The target is the histidine biosynthesis bifunctional protein HisIE.

Target sequence: MVVPVVVQDMHTKEVLIVAYANEEALLETFKRGEAVFYSTSRNELWHKGATSGDILAVIEVRVNCEQNSLLYLVQPQGQGACHTKNSDGSYRSSCYYRSINSAGELRLVQ

Starting binder, the first parent: GSRRFERALRWLTVFARLYIRQGQPDRFEELLRRMLADGSFERILGDPDNPAAARRLYEAARARFRRALS

Computed backbone of the complex, before any changes:
């Protein structure tokens, strides 16, 4: 069983990342109160922020209407949910920092 | 306390719904039995020496699961 997980900042309501969880990742998240995902490309657990300190504390879990995906309402514990940085060196709060325009080009959201 | 219990029961209710939707209800019952046997519920409740509270959580989660199946 692998389910999609949407991650949203509980205060700003910003959607931060979308990832996947298998049974083991769900159990580790439950036990720790911190987001643990499953990497479908690497077939291994991914404890978000365990090394960097950008841990996502899971405050509330919701399920969609079809009961086949999850929403984590989180409180980020570190600098940002995304591993990339803005040009000024600050961390990006969300991995959804670019939009696609009518020409198919990626543009930074500001 | 009761806040940890209610939070844990909500998580287990979510798990029950996911397993049922994926056509794997028997795996959820096995998960519950495994978590009861290995002390997971005591740790989640923050009360490692309270098997009675762990048993209550197990029974509550199983009841939620049975309602979701019906």
């Amino acid at each position: 069983m692998v389910v999609p997980v949407v991650v949203q900042d509980m205060h700003t309501k910003e959607v931060l990342i979308v990832a996947y969880a298998n049974e083991e990742a769900l159990l580790e998240t439950f036990k720790r109160g911190e987001a643990v995902f499953y990497s479908t490309s690497r077939n291994e657990l991914w404890h978000k922020g365990a090394t960097s300190g950008d841990i996502l504390a899971v405050i509330e879990v919701r399920v969609n209407c079809e009961q086949n995906s999850l929403l984590y309402l989180v409180q980020p514990q570190g600098q940002g949910a995304c591993h990339t940085k803005n040009s000024d060196g600050s961390y990006r709060s969300s991995c959804y920092y670019r939009s696609i325009n009518s020409a198919g080009e990626l543009r930074l959201v500001q | 306390g009761s806040r940890r219990f209610e939070r844990a029961l909500r998580w287990l209710t979510v798990f029950a719904r996911l397993y049922i939707r994926q056509g794997q209800p028997d795996r959820f019952e096995e998960l519950l039995r495994r978590m009861l046997a290995d002390g997971s519920f005591e740790r989640i409740l923050g009360d490692p020496d309270n098997p009675a509270a762990a048993r209550r959580l197990y029974e509550a989660a199983r009841a939620r699961f049975r309602r979701a199946l019906s």

Every structure and every outcome described here is a model's prediction, not something measured at the bench.

The first variant carried the mutations L18T and I44V. In the parent, L18 on the binder's helix 1 packed against the target's strand residue L70, while I44 on helix 3 lay against the target's F30 and K31. With L18T and I44V, the binder may well bind the target less avidly, by the model's estimate. Neither mutation was kept. The variant's pose was too uncertain to read new contacts; a plausible reason is that threonine is more polar than leucine and suits a greasy neighbor less.

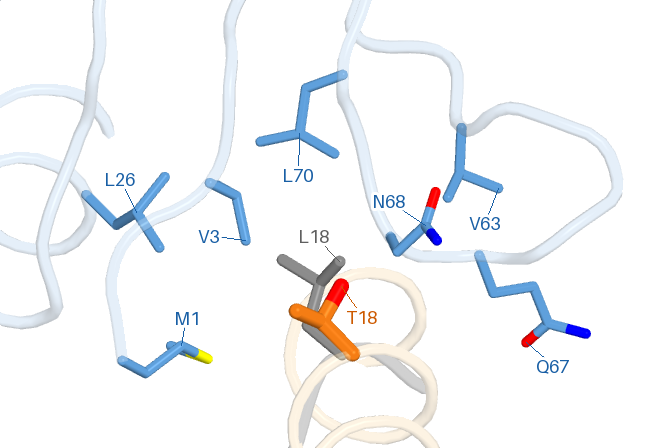
Close-up of L18T, laid onto the parent's pose, with the old side chain gray, the new one orange and the target's residues, including L70, V3 and M1, blue. The close-ups each come from a single predicted structure, whose polar contacts are dashed; the discussion ignores those that don't recur across predictions.

The next variant combined F15W and R21G, both on helix 1. F15 had packed on the target's L26 and F30; R21 had formed a salt bridge with the target's E66, hydrogen-bonded to that residue's backbone and rested on Q67. F15W with R21G is likely, relative to the parent, detrimental to binding the target, so the parent stayed. No reliable pose emerged. Tryptophan's extra bulk may have fitted poorly, but the pair leaves the effect of losing R21's charge unresolved.

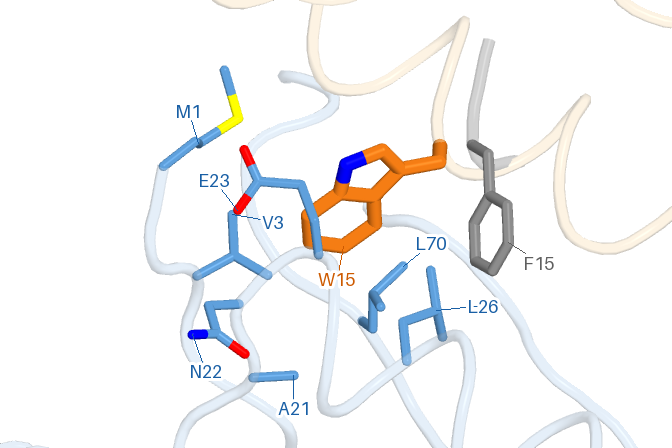
Close-up of F15W near the target's L26, E23 and L70.

Four mutations came together next: R7F, Y19L, L31V and S40L. In the parent, R7 (helix 1) hydrogen-bonded to the backbone of the target's V58, and Y19 (helix 1) packed on the target's M1 and E23 with a hydrogen bond to E23. L31 (helix 2) packed on L27, and S40 (helix 3) only grazed K31. Scored together, their predicted verdict: loss. All four were dropped. The new interface could not be resolved, but neither phenylalanine nor leucine can replace the side-chain hydrogen bonds of R7 and Y19, which may have contributed.

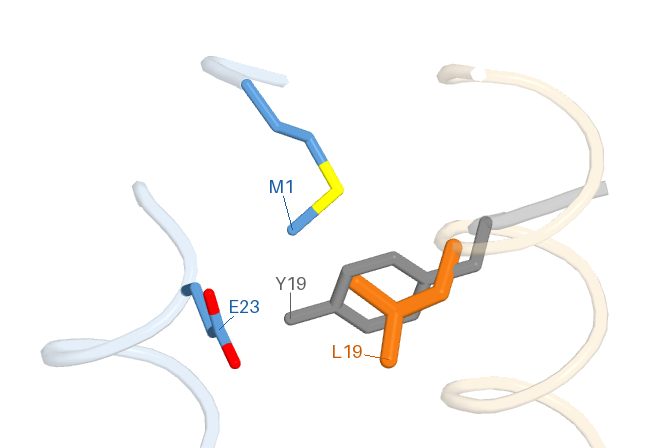
Close-up of Y19L beside the target's M1 and E23.

Another variant held L12F and L18F, two helix 1 mutations. L12 had packed on the target's F30, and L18 on its L70. With L12F and L18F, the binder may well bind the target less avidly, according to the prediction, and the parent was retained. The contacts were again unreadable. Phenylalanine is greasy like leucine but larger, so crowding is one possible explanation.

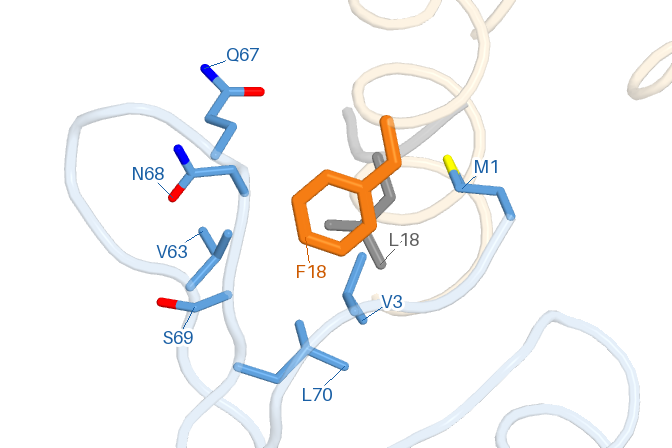
Close-up of L18F near the target's V3, N68, S69 and L70.

W11F and I44M followed. On helix 1, W11 had covered the target's T29, F30, V61 and Y72; on helix 3, I44 had packed on F30 and K31. W11F plus I44M is likely, relative to the parent, detrimental to binding the target, and neither went forward. The model gave no dependable placement. Phenylalanine is aromatic but smaller than tryptophan, so it may have covered less of that broad patch.

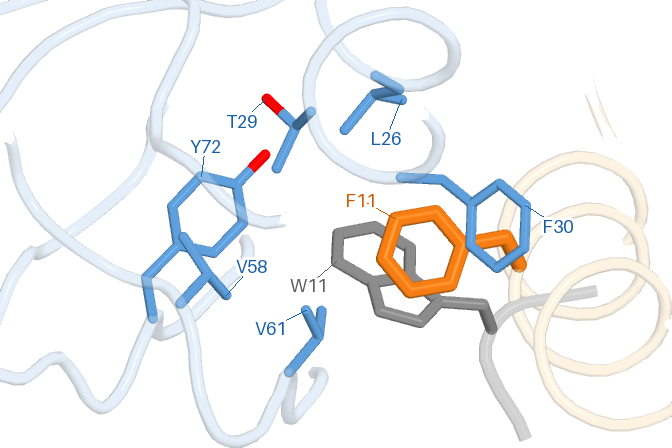
Close-up of W11F near the target's T29, F30, V61 and Y72.

I44M appeared again, this time with R17M. R17, on helix 1, had packed on the target's loop residue Q67, and I44 on F30 and K31 as before. Scored R17M with I44M. Predicted verdict: loss, leaving the parent unchanged. Without a trustworthy pose, the contacts do not explain this result, and the pairing does not show which methionine mattered.

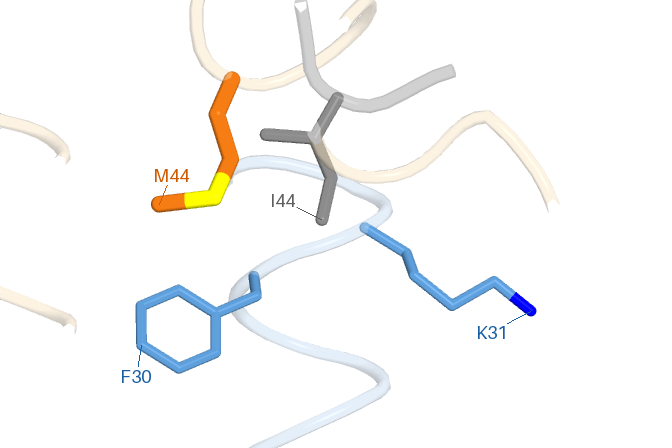
Close-up of I44M near the target's F30 and K31.

The following variant paired R43E on helix 3 with F65N on helix 4. Neither original side chain held a steady contact with the target. With R43E and F65N, the binder may well bind the target more avidly, the model predicted, and both mutations passed into the new parent. E43 came just within reach of the target's K31, an opposite charge that may have helped a little, while N65 touched nothing. Elsewhere, the binder's V14 gained the target's L70 and L18 gained M1 and V3, but F15 lost F30, Y19 lost its packing on E23, and R27's salt bridge with E23 disappeared.

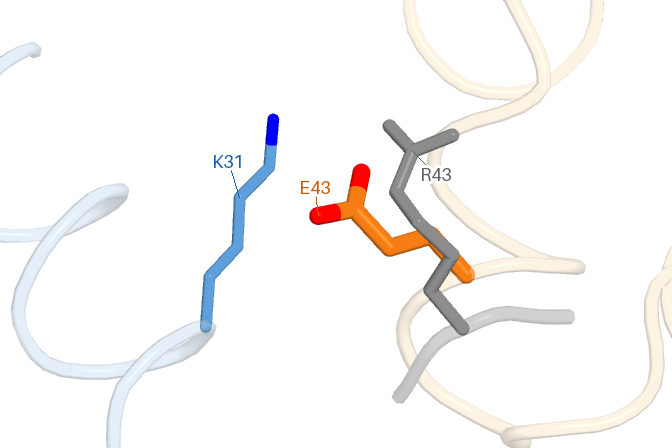
Close-up of R43E near the target's K31.

S2D and R17A were then tried on helix 1. S2 had no steady target contact; R17 packed on the target's Q67. S2D with R17A is likely, relative to the parent, neutral for binding the target, and the parent was left as it was. D2 still touched nothing. A17 kept its packing on Q67 and gained a hydrogen bond from its own backbone to that residue, which may have offset the shorter side chain. The binder's L18 lost contact with V3.

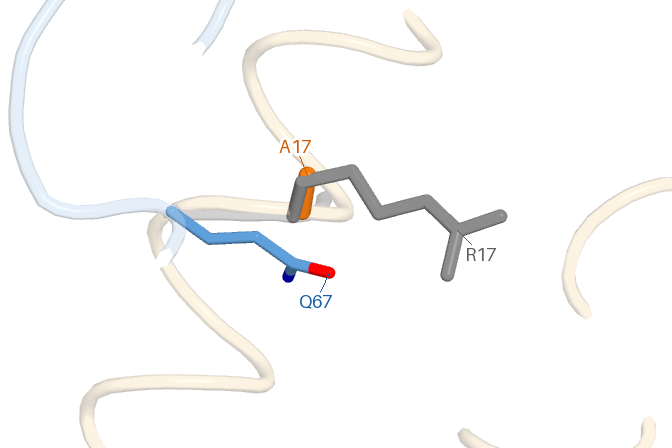
Close-up of R17A beside the target's Q67.

R7I and R27N made up the next variant. R7 on helix 1 now hydrogen-bonded to the backbone of the target's F30, and R27 on helix 2 lay at the edge of the target's E23. Scored R7I with R27N. Predicted verdict: a large loss, and both were discarded. The pose was unclear, but both mutations removed positive charge, and isoleucine cannot make R7's side-chain hydrogen bond, so lost polar contacts are a reasonable suspicion.

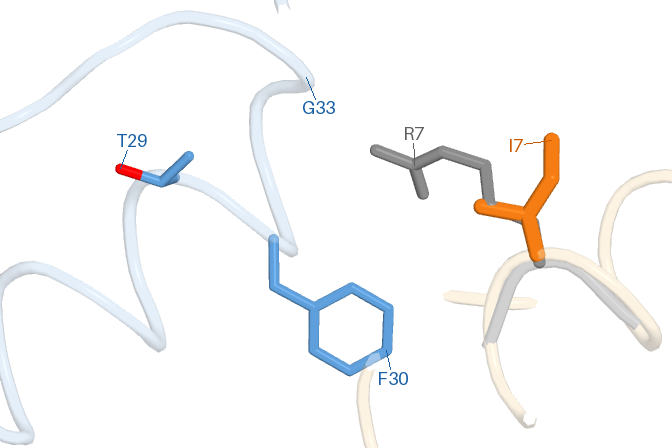
Close-up of R7I near the target's T29, F30 and G33.

A four-mutation variant brought R7Y, F15Y, L31A and I44D. The parent's R7 hydrogen-bonded to the backbone of F30 on the target, F15 packed on L26 and L27, L31 on L27, and I44 on F30 and K31. With these four, the binder may well bind the target far less avidly, in the model's judgment, and none was adopted. No clear interface was available. Aspartate places a charge where isoleucine had met F30, a likely mismatch, though the other three changes may share the blame.

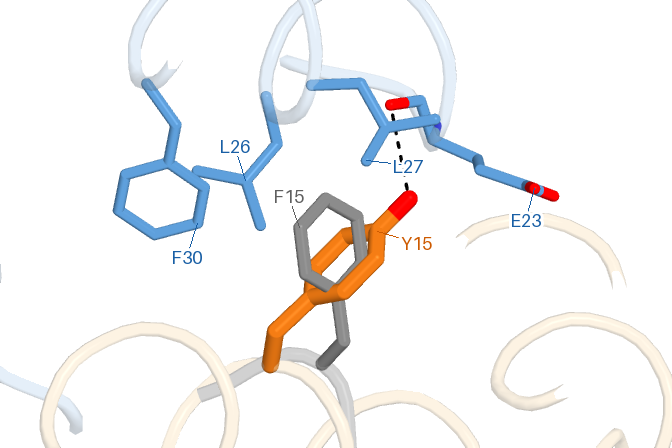
Close-up of F15Y near the target's L26, L27 and F30.

R17M returned, now with Y19E, also on helix 1. R17 had packed on the target's Q67, and Y19 on M1 while hydrogen-bonding to E23. R17M plus Y19E is likely, relative to the parent, strongly detrimental to binding the target, so the parent stood. New contacts could not be trusted, but a glutamate close to the target's own E23 would probably be repelled.

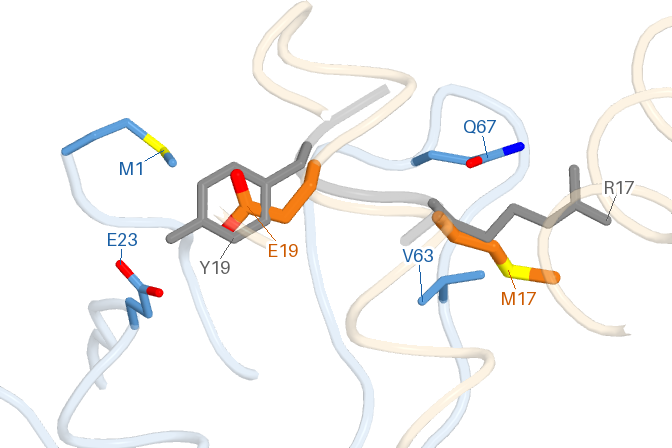
Close-up of R17M and Y19E near the target's M1, E23 and Q67.

F15L and Q22F, again on helix 1, came next. F15 had packed on the target's L26 and L27, and Q22 on M1. Scored F15L with Q22F. Predicted verdict: loss, with neither mutation kept. F22 held M1 and added V3, and Y19 regained its packing on E23. L15 kept only L26, V14 let go of L70, and R21 lost its salt bridge with E66. Leucine's smaller, non-aromatic side chain may have given up useful coverage at position 15.

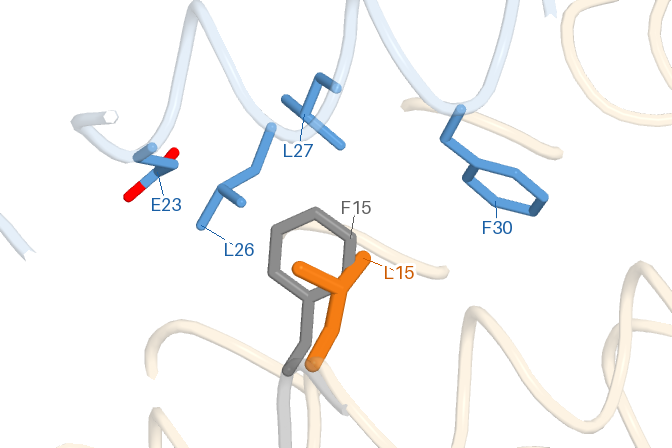
Close-up of F15L near the target's L26, L27 and F30.

Four mutations were then combined: V14A, R17A and R21G on helix 1, and L69A on helix 4. V14 had packed on the target's V61 and L70, R17 on Q67, and R21 on E66 and Q67 with a salt bridge to E66. L69 had no steady contact. With this set, the binder may well bind the target far more avidly, the model predicted, and all four entered the new parent. A14 kept V61, A17 packed on Q67 and hydrogen-bonded to it through its backbone, and G21 merely skimmed Q67. F15 now reached F30 and L70, and W11 gained V58 while losing Y72. Smaller side chains may have let the large aromatics settle closer, but no single mutation can claim the gain.

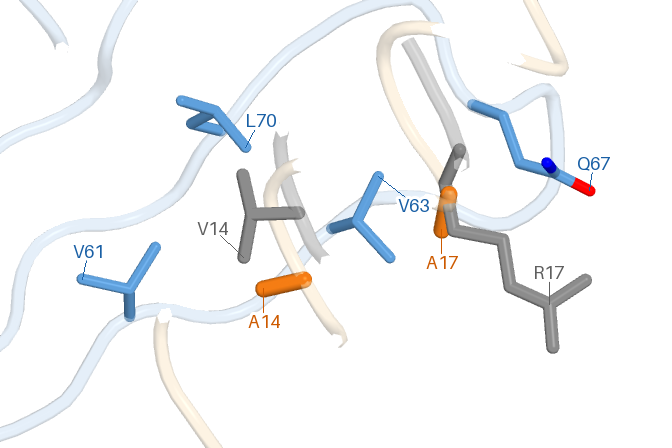
Close-up of V14A and R17A near the target's V61, Q67 and L70.

The next variant joined W11I, F15W and Y19F on helix 1 with L31G on helix 2. In the parent, W11 packed on the target's T29, F30, V58 and V61, F15 on L26, F30 and L70, Y19 on M1 and E23 with a hydrogen bond to E23, and L31 on E23 and L27. The combination is likely, relative to the parent, strongly detrimental to binding the target, and nothing was carried over. I11 kept only F30 and V61, W15 exchanged L70 for L27, F19 added L26 but lost the hydrogen bond, and G31 touched nothing. Lost side-chain coverage at positions 11 and 31 is a likely contributor.

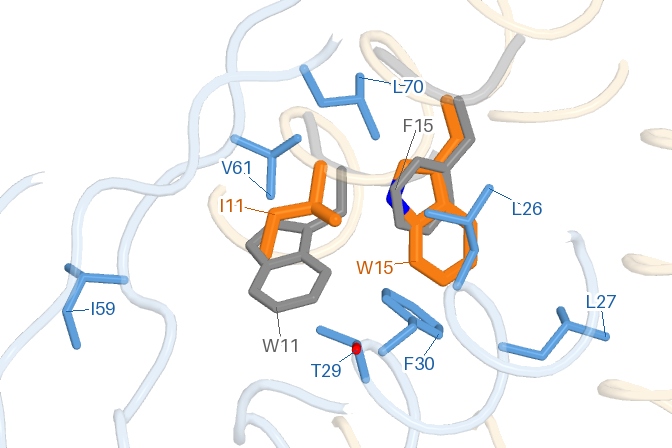
Close-up of W11I and F15W near the target's L26, F30, V61 and L70.

L18N and I20N were introduced on helix 1. L18 had packed on the target's V3, N68 and L70, while I20 had little more than a glancing contact with Q67. Scored L18N with I20N. Predicted verdict: a large loss, and the parent remained. The pose was not dependable, but polar asparagine is a poor match for V3 and L70, which may account for part of it.

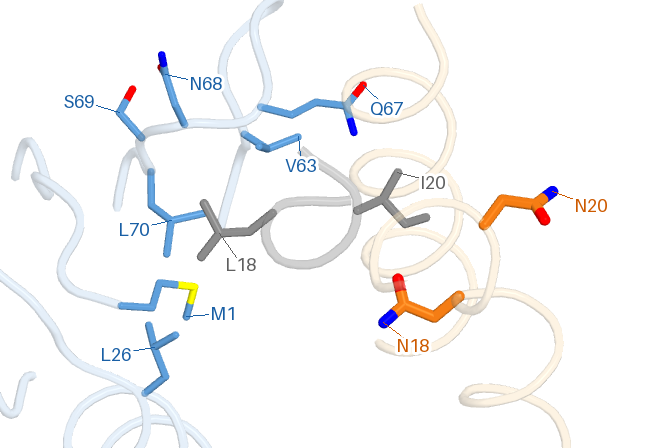
Close-up of L18N and I20N, laid onto the parent's pose, near the target's Q67, N68 and L70.

F15V on helix 1 was tested with S40E on helix 3. F15 had packed on the target's L26, F30 and L70; S40 had just brushed K31. With F15V and S40E, the binder may well bind the target far less avidly, by prediction, and both were rejected. E40 formed a salt bridge with K31, yet V15 lost all steady contact. Valine is probably too small to fill phenylalanine's place, and the new charge pair evidently did not compensate in the model.

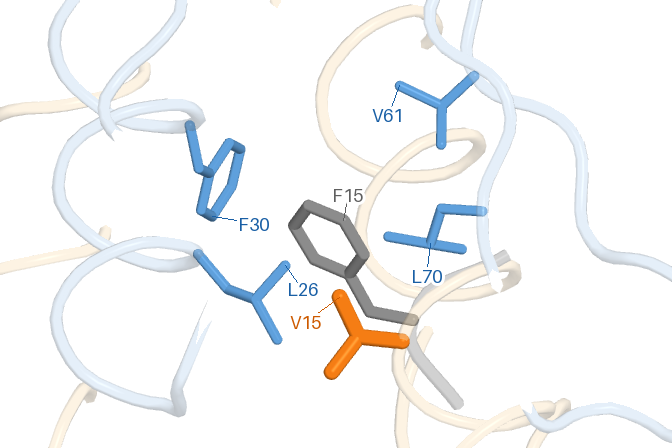
Close-up of F15V near the target's L26, F30, V61 and L70.

R64E and A68L were placed on helix 4, where neither original residue had a steady target contact. R64E with A68L is likely, relative to the parent, beneficial for binding the target, and both were carried forward. The new side chains also stayed clear of the target. W11 gained G33 and L18 gained S69, but the contacts do not show how distant changes produced this.

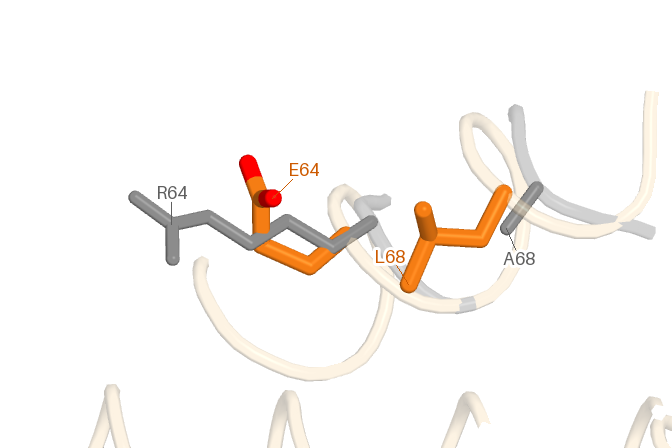
Close-up of R64E and A68L, with no target residue near enough to be drawn.

That variant became the overall best, with a large predicted improvement over the start. It carries V14A, R17A, R21G, R43E, R64E, F65N, A68L and L69A.

Final binder: GSRRFERALRWLTAFAALYIGQGQPDRFEELLRRMLADGSFEEILGDPDNPAAARRLYEAARAENRRLAS

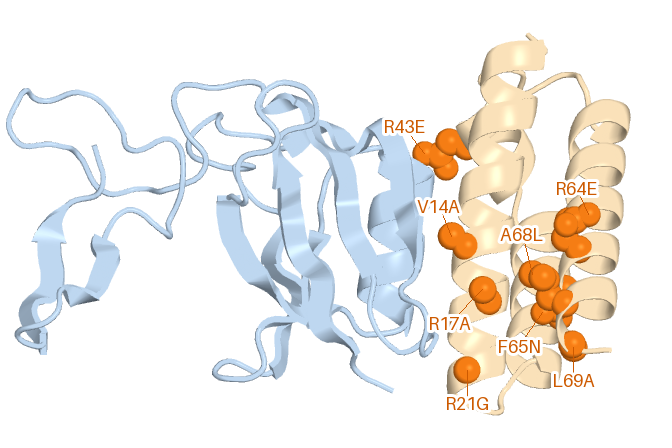
The whole final complex, target pale blue and binder pale orange, with the side chains that differ from the start as orange spheres.

The predictions favor a binder whose helix 1 presents a greasy, aromatic face to this target. W11 and F15 cover the area around F30, V61, L26 and L70, and every replacement tried at either position fell in a losing variant. Leucine suits position 18, beside V3 and L70; threonine, phenylalanine and asparagine all accompanied losses. Y19 offers both packing and a hydrogen bond to E23, and R27 supplies the opposite charge to that residue. On the other helices, L31 and I44 are best left greasy and unchanged.

Small residues are acceptable at positions 14, 17 and 21: alanine, alanine and glycine all sit in the final design, whereas methionine at 17 appeared only in losses. The predictions advise against shrinking F15, putting negative charge beside E23, or trading greasy contacts for a new salt bridge. Because mutations were always tested in combination, these remain leanings about single positions, not proof.